The surface that this nanobody covers on its target, a TIGR02444 family protein from Pseudomonadota, is mostly helical, with nonpolar side chains set among polar and charged ones. All structures and binding changes described here are computed predictions, not experimental observations.

Target sequence: MRLAVFAAGTMLALVAQAQSAPSRYEFDRPQLLAQQLLWGVVHGVRLLGMACHRRGDQAAALAYVAWLDQQWPRIRAAERELSRHYFDREQVPMEAIDAALKLRPALERPDSELGEACATLPAALATPRYDLERYYQEKLKQ

Starting nanobody sequence: QVQLVESGGGLVQVGGSLRLSCVVSGSINRIYIMGWYRQAPGKRREMVADILDEESIKYAGSVKGRFTISRDNAKKTSYLQMNNVKPEDTGVYYCRLLRGSDYWGQGTQVTVSS

In silico complex, binder last:
């Protein structure tokens, strides 16, 4: 039975769909590309976590904040590299990086699907898929 | 080591306004939820408002439209603007910070008088 795999895949598909148009990605620079792709993951999780907080799903909101805190060193490294690449600065607002990658500013899910997405978010963030250092290293090898 | 210090509590007339502040001390530059809770005598502590950022704010139904939560990340400060206060708003107000761990301030008293 692949029901649980499909639910995890749905979560991954949502995050992957946050990617911007190909012309803004550096396919010939593996370290930069890995951080661009990682930023897409962070962006998608942030949109969902914020939506879950707004609808009152406290468990999902807390899992999101805990995940961000735990993953912050890798996120900060990507923020620094992308800020340098796009803006020649050590740090810019996250929204500026989102815009440079042409990531969508809002979640493209109907409210009817948010309940299940929020309910599964804590478990999803605990999986190896959302260990951002592991994610970064895997993307470097592609 | 994270510490939360509330201020701005006191006596306020029914229909009046009061602004509470919560300053976060310690080394913290990451995303977290800041909240305000209150406890009236003989009642459970209840959520009043919390804020993740300017686009993600939640209020208790009893205060919506009267209270406003905000935060200033540069000053590591959360604010609760209390307008049109009512006797049932009387209680000890606590600041809460959530970032994997759960941190509480010592509380500040708000008393609404007629």

Residues are numbered sequentially along each chain, not by an antibody scheme. Initially, the binder's CDR2 lies against target Met50, His53 and Arg54, CDR1 covers target Ala61, Val65 and Leu68, and CDR3 reaches target Leu62. Each variant is made from, and compared with, the best binder so far, called the parent sequence.

The change p.Leu52Arg is evaluated for its effect on binding, and the prediction is unfavorable. In CDR2, Leu52 rests against target Met50, His53 and Tyr64. The arginine variant cannot be placed reliably, so its contacts are unknown, but a long, charged side chain plausibly suits this largely nonpolar site poorly.

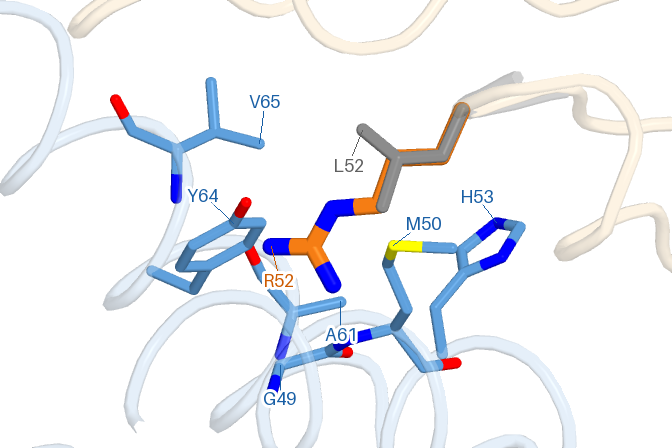
The p.Leu52Arg variant laid onto the parent's pose, with the old side chain gray, the new one orange, and target residues including Met50, His53 and Tyr64 blue. These views use one predicted model apiece and draw its polar contacts as dashes; only those that persist from model to model count as bonds in the text.

For p.Leu98Ala, binding is expected to be stronger than the parent's. Shortening this CDR3 side chain gives up most of its packing against target Leu62, while binder Asp50 gains a hydrogen bond to target Gln58. Less bulk may let the binder settle more comfortably. Ala98 is carried forward.

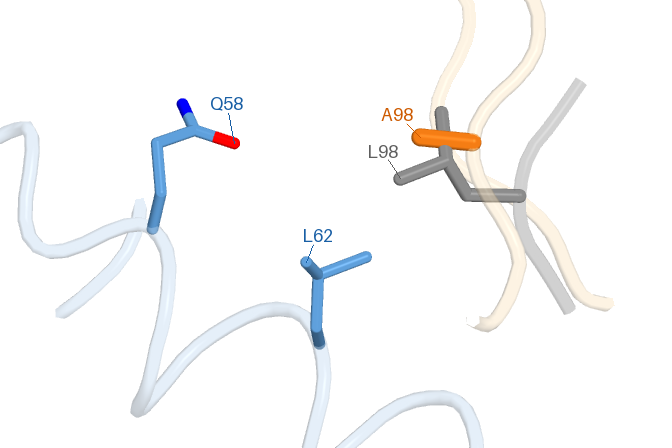
The p.Leu98Ala change beside target Gln58 and Leu62.

With p.Lys58Arg, predicted binding is improved. In CDR2, Lys58 meets only target loop residue Gly56, whereas arginine also lies against target His53 and Arg54. Its broad guanidinium group appears to offer enough packing to outweigh losing the bond from binder Asp50 to target Gln58. Arg58 joins the parent sequence.

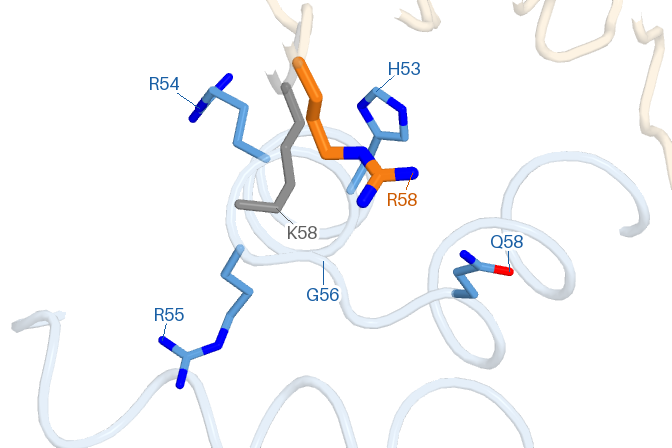
The p.Lys58Arg change with target His53, Arg54 and Gly56.

When p.Asp50Asn is evaluated, the computed call is unfavorable. This CDR2 residue still hydrogen-bonds to target His53 but no longer packs against it, although binder Ser56 gains contact with target Arg54. A carboxylate may be a better partner for the histidine than a neutral amide.

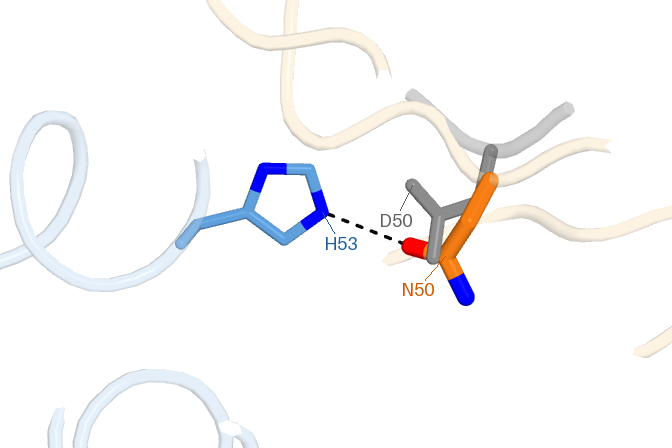
The p.Asp50Asn change beside target His53.

The p.Ile31Thr/p.Arg58Tyr variant is expected to bind more weakly than the parent sequence. In CDR1, Ile31 by now spans target Val65, Leu68 and Trp72, of which threonine keeps only Leu68. Binder Tyr58 trades target His53 and Arg54 for Arg55, and binder Asp50 regains its bond to target Gln58. Lost packing at either changed position could be responsible.

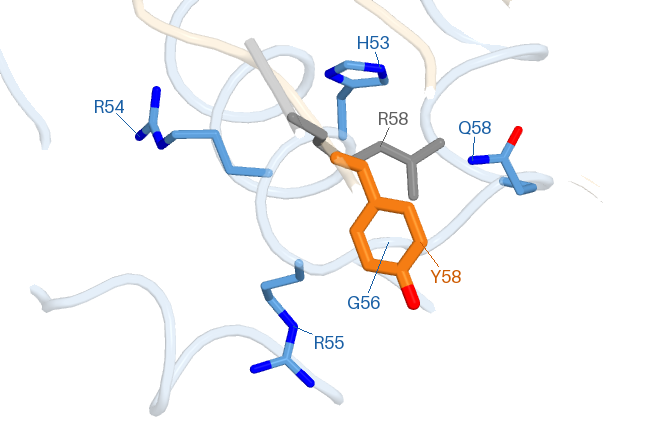
The p.Arg58Tyr change with target His53, Arg54, Arg55 and Gly56.

With p.Ser56Gly, modelled binding is weakened. In CDR2, Ser56 packs against target Met50 and hydrogen-bonds to its backbone, while bonding to target His53 through both side chain and backbone. Glycine retains only the backbone bond to His53, and nearby packing shifts. The missing hydroxyl is a likely cause, perhaps compounded by greater loop flexibility.

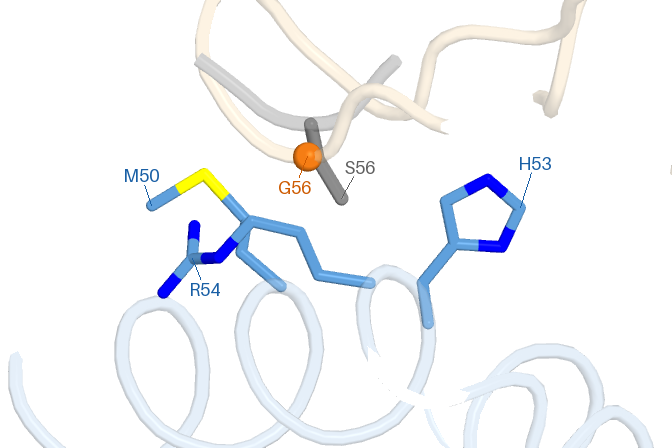
The p.Ser56Gly change with target Met50, His53 and Arg54.

Evaluation of p.Asn29Pro/p.Tyr32Phe gives a neutral prediction, and the parent sequence stays. In CDR1, proline forfeits the hydrogen bond from Asn29 to target Asp69, while either aromatic residue at position 32 merely grazes target Val65. Binder Leu52 exchanges contact with target Met50 for Val65. The lost bond seems dispensable or compensated.

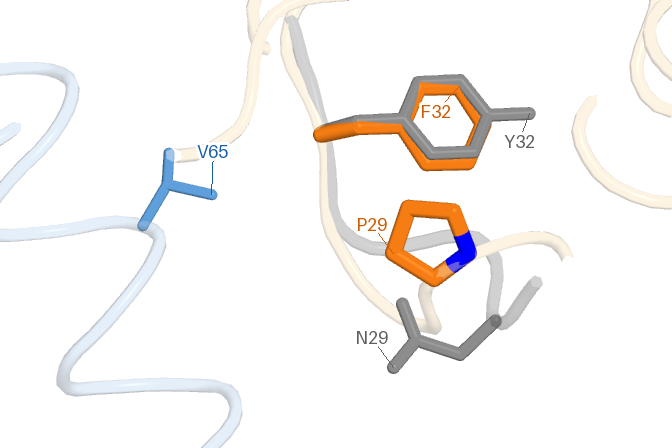
The p.Asn29Pro/p.Tyr32Phe changes near target Val65, with the old binder laid onto the new pose.

For p.Glu55Gln/p.Ser56His, binding is expected to be far weaker than the parent's. Binder position 55 loses its backbone hydrogen bond to target Arg54. Binder His56 touches target Met50 and bonds to Arg54, but gives up serine's hydrogen bonds to target Met50 and His53. The bulky ring may displace this stretch of CDR2, though the two changes cannot be separated.

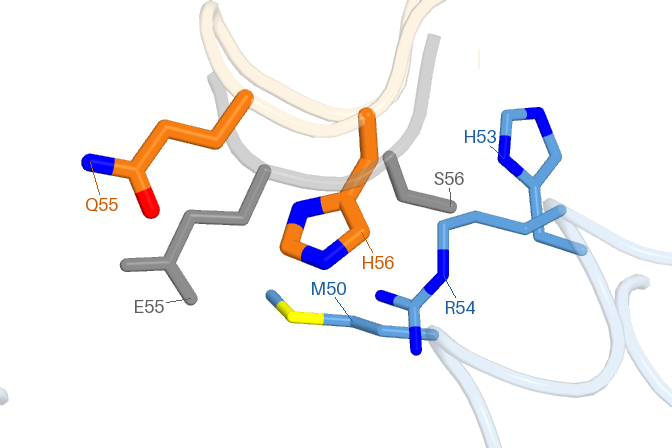
The p.Glu55Gln/p.Ser56His changes with target Met50, His53 and Arg54.

With p.Leu52Ile, predicted binding is essentially unchanged, and leucine is retained. Isoleucine preserves contact with target His53 and Tyr64 and swaps Met50 for Val65, while binder Ile33 picks up target Leu62. Taken with the arginine variant, this suggests that nonpolar character matters more here than exact branching.

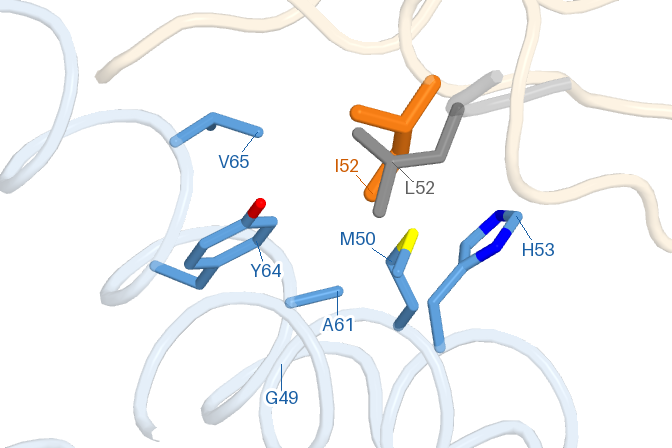
The p.Leu52Ile change among target Met50, His53, Tyr64 and Val65.

The pair p.Asn29Arg/p.Ile31Leu is assessed, and the computed effect is neutral. Binder Arg29 forms a salt bridge with target Asp69, where asparagine has a hydrogen bond, and leans on target Trp72. Binder Tyr32 also engages target Val65 and Asp69, but Leu31 loses isoleucine's nonpolar contacts. Gains and losses may cancel, and neither change is kept.

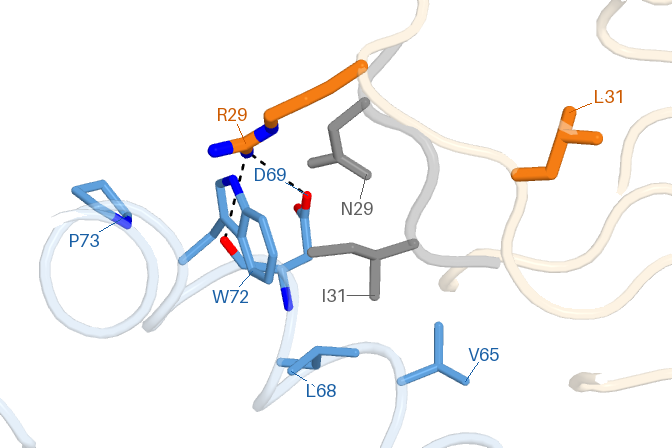
The p.Asn29Arg/p.Ile31Leu changes with target Val65, Leu68, Asp69 and Trp72.

The p.Ser56Asp variant is expected to bind less strongly than the parent sequence. Aspartate gains a salt bridge to target Arg54 and keeps its backbone bond to target His53, yet loses serine's other hydrogen bonds to His53 and the target Met50 backbone. A carboxylate cannot donate hydrogen bonds as a hydroxyl does, and every replacement tried here points to the value of serine's particular bonding geometry.

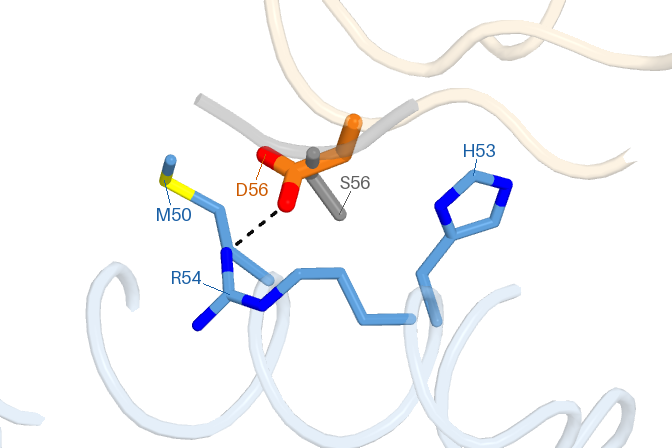
The p.Ser56Asp change with target Met50, His53 and Arg54.

With p.Arg58Ser, computed binding is weakened. Arginine's packing across target His53, Arg54 and Gly56 dwindles to faint contact, presumably because serine lacks the reach. The bond between binder Asp50 and target Gln58 returns, as it does with tyrosine here, so that bond alone is a poor guide to the outcome.

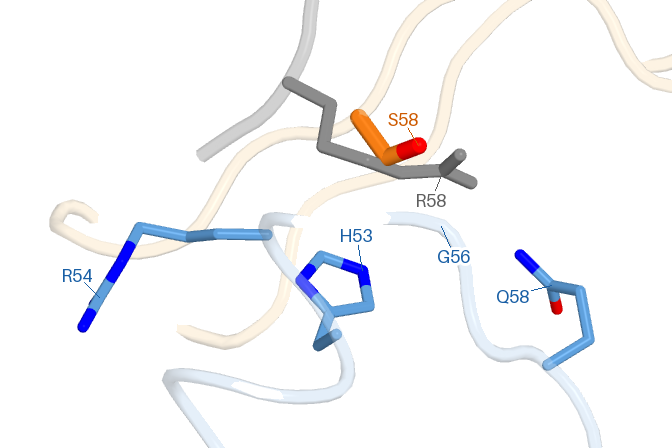
The p.Arg58Ser change with target His53, Arg54, Gly56 and Gln58.

On evaluation of p.Ile33Leu/p.Gly100Ser, the prediction is favorable. In CDR1, Leu33 keeps target Val65 and exchanges Ala61 for His53. In CDR3, where glycine only brushes target Leu62, Ser100 hydrogen-bonds to target Asp69 through backbone and side chain. Binder Arg58 also gains a bond to target His53. Either change could supply the benefit, and both enter the parent sequence.

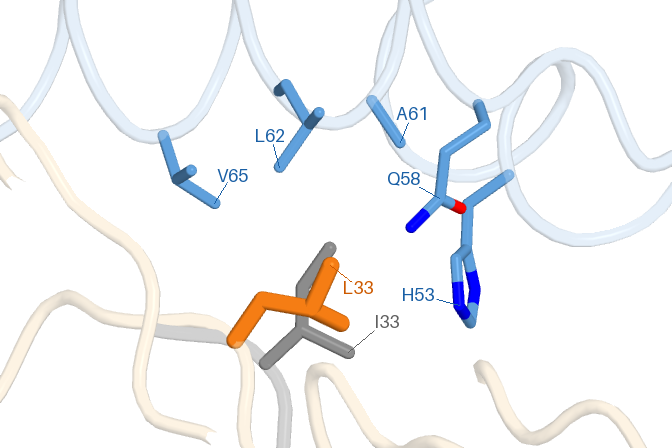
The p.Ile33Leu change with target His53, Ala61 and Val65.

For p.Tyr32Arg/p.Ala98Tyr, binding is expected to be weaker than the parent's. Both positions have little contact beforehand; now binder Arg32 lies across target Val65, Leu68 and Trp72, and binder Tyr98 meets target Leu62. However, binder Leu33 leaves target His53, and binder Glu55 loses its bond to target Arg54. A penalty for bulk at position 98 would agree with the earlier leucine result, but Arg32 may also contribute.

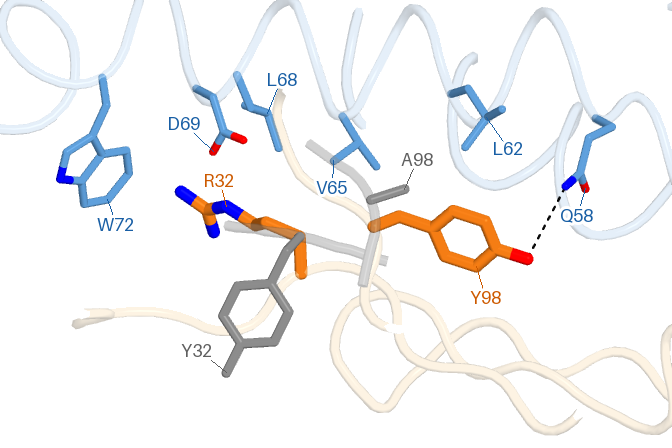
The p.Tyr32Arg/p.Ala98Tyr changes with target Leu62, Val65, Leu68 and Trp72.

With p.Asp53Glu/p.Arg99Asn, predicted binding is about the same, and the parent sequence stands. In CDR2, Asp53 hardly reaches target Met50, whereas glutamate packs against it and hydrogen-bonds to target Tyr64. In CDR3, Asn99 surrenders arginine's salt bridge to target Asp69. Binder Glu55 trades its bond to target Arg54 for a salt bridge with target Arg46, and binder Leu33 loses its packing. These shifts could offset one another, or each could matter little.

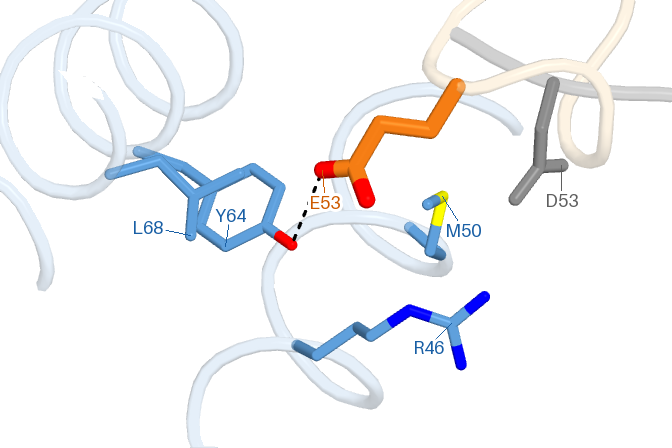
The p.Asp53Glu change in the paired variant, with target Arg46, Met50 and Tyr64.

Evaluated alone, p.Asp53Glu receives a neutral prediction and is not adopted. The longer side chain makes a salt bridge to target Arg46 and a hydrogen bond to target Tyr64. Meanwhile binder Leu33 loses target Val65 and binder Glu55 loses target Arg54, which may absorb any gain.

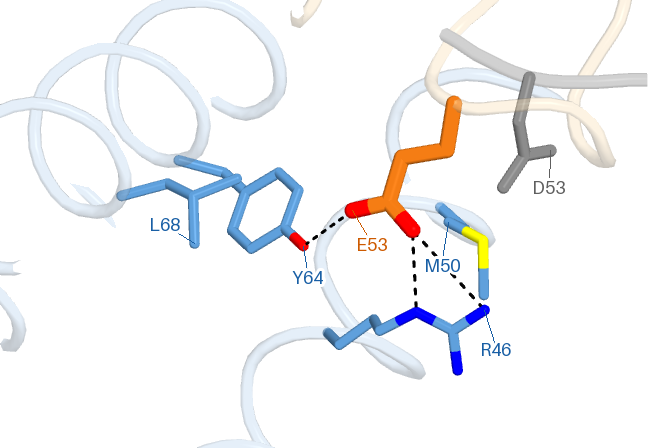
The p.Asp53Glu change alone, with target Arg46, Met50 and Tyr64.

For p.Arg99Asn alone, binding is expected to be on par with the parent's, and arginine stays. Packing and a salt bridge with target Asp69 give way to glancing contact with target Val65, Ala66 and Asp69. The contacts do not explain this tolerance, though ion pairs often barely repay the cost of shedding water. Both halves of the earlier pair thus appear neutral individually.

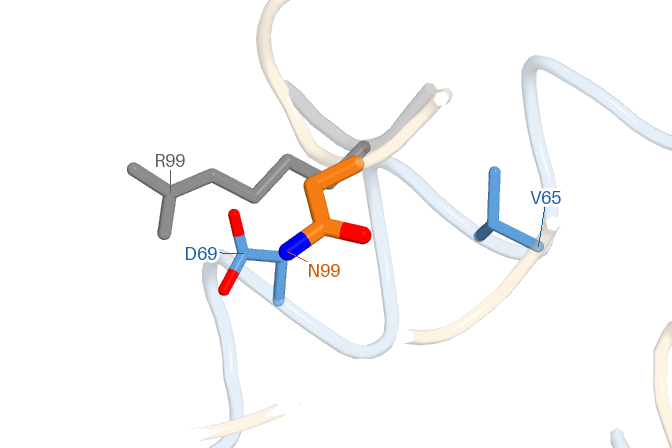
The p.Arg99Asn change with target Val65 and Asp69.

The best design overall carries p.Ile33Leu/p.Lys58Arg/p.Leu98Ala/p.Gly100Ser. It is predicted to bind far better than the starting nanobody, with moderate confidence in the modelled interface.

Final sequence: QVQLVESGGGLVQVGGSLRLSCVVSGSINRIYLMGWYRQAPGKRREMVADILDEESIRYAGSVKGRFTISRDNAKKTSYLQMNNVKPEDTGVYYCRLARSSDYWGQGTQVTVSS

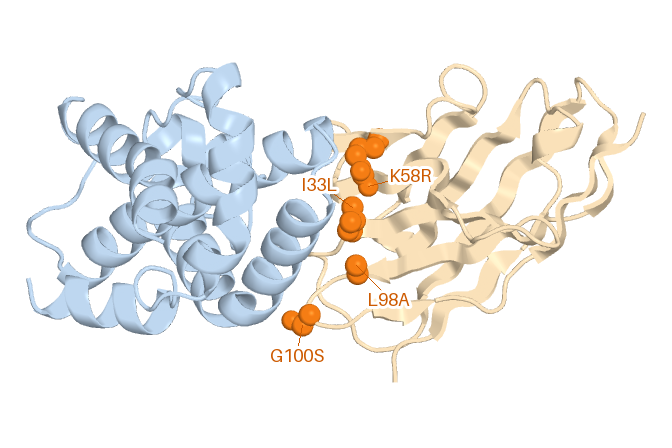
The whole final complex, with the target pale blue, the binder pale orange, and side chains that differ from the start as orange spheres.

The predictions favor a binder that surrounds target His53 with a carboxylate at binder position 50, leucine or isoleucine at 52, serine's small hydroxyl at 56 and arginine at 58. They also favor a small residue at 98, and Leu33 together with Ser100, which engage target His53, Val65 and Asp69. Binder Ile31 covers target Leu68 and Trp72, while binder Arg30, never varied, pairs with target Glu79. Binder positions 53 and 99 tolerate the replacements tried.

The predictions disfavor arginine at binder position 52, an amide at 50, serine at 58, replacement of Ser56 and, less certainly, bulk at 98. Added salt bridges bring no predicted gain in these variants, where they come at the expense of existing packing or hydrogen bonds.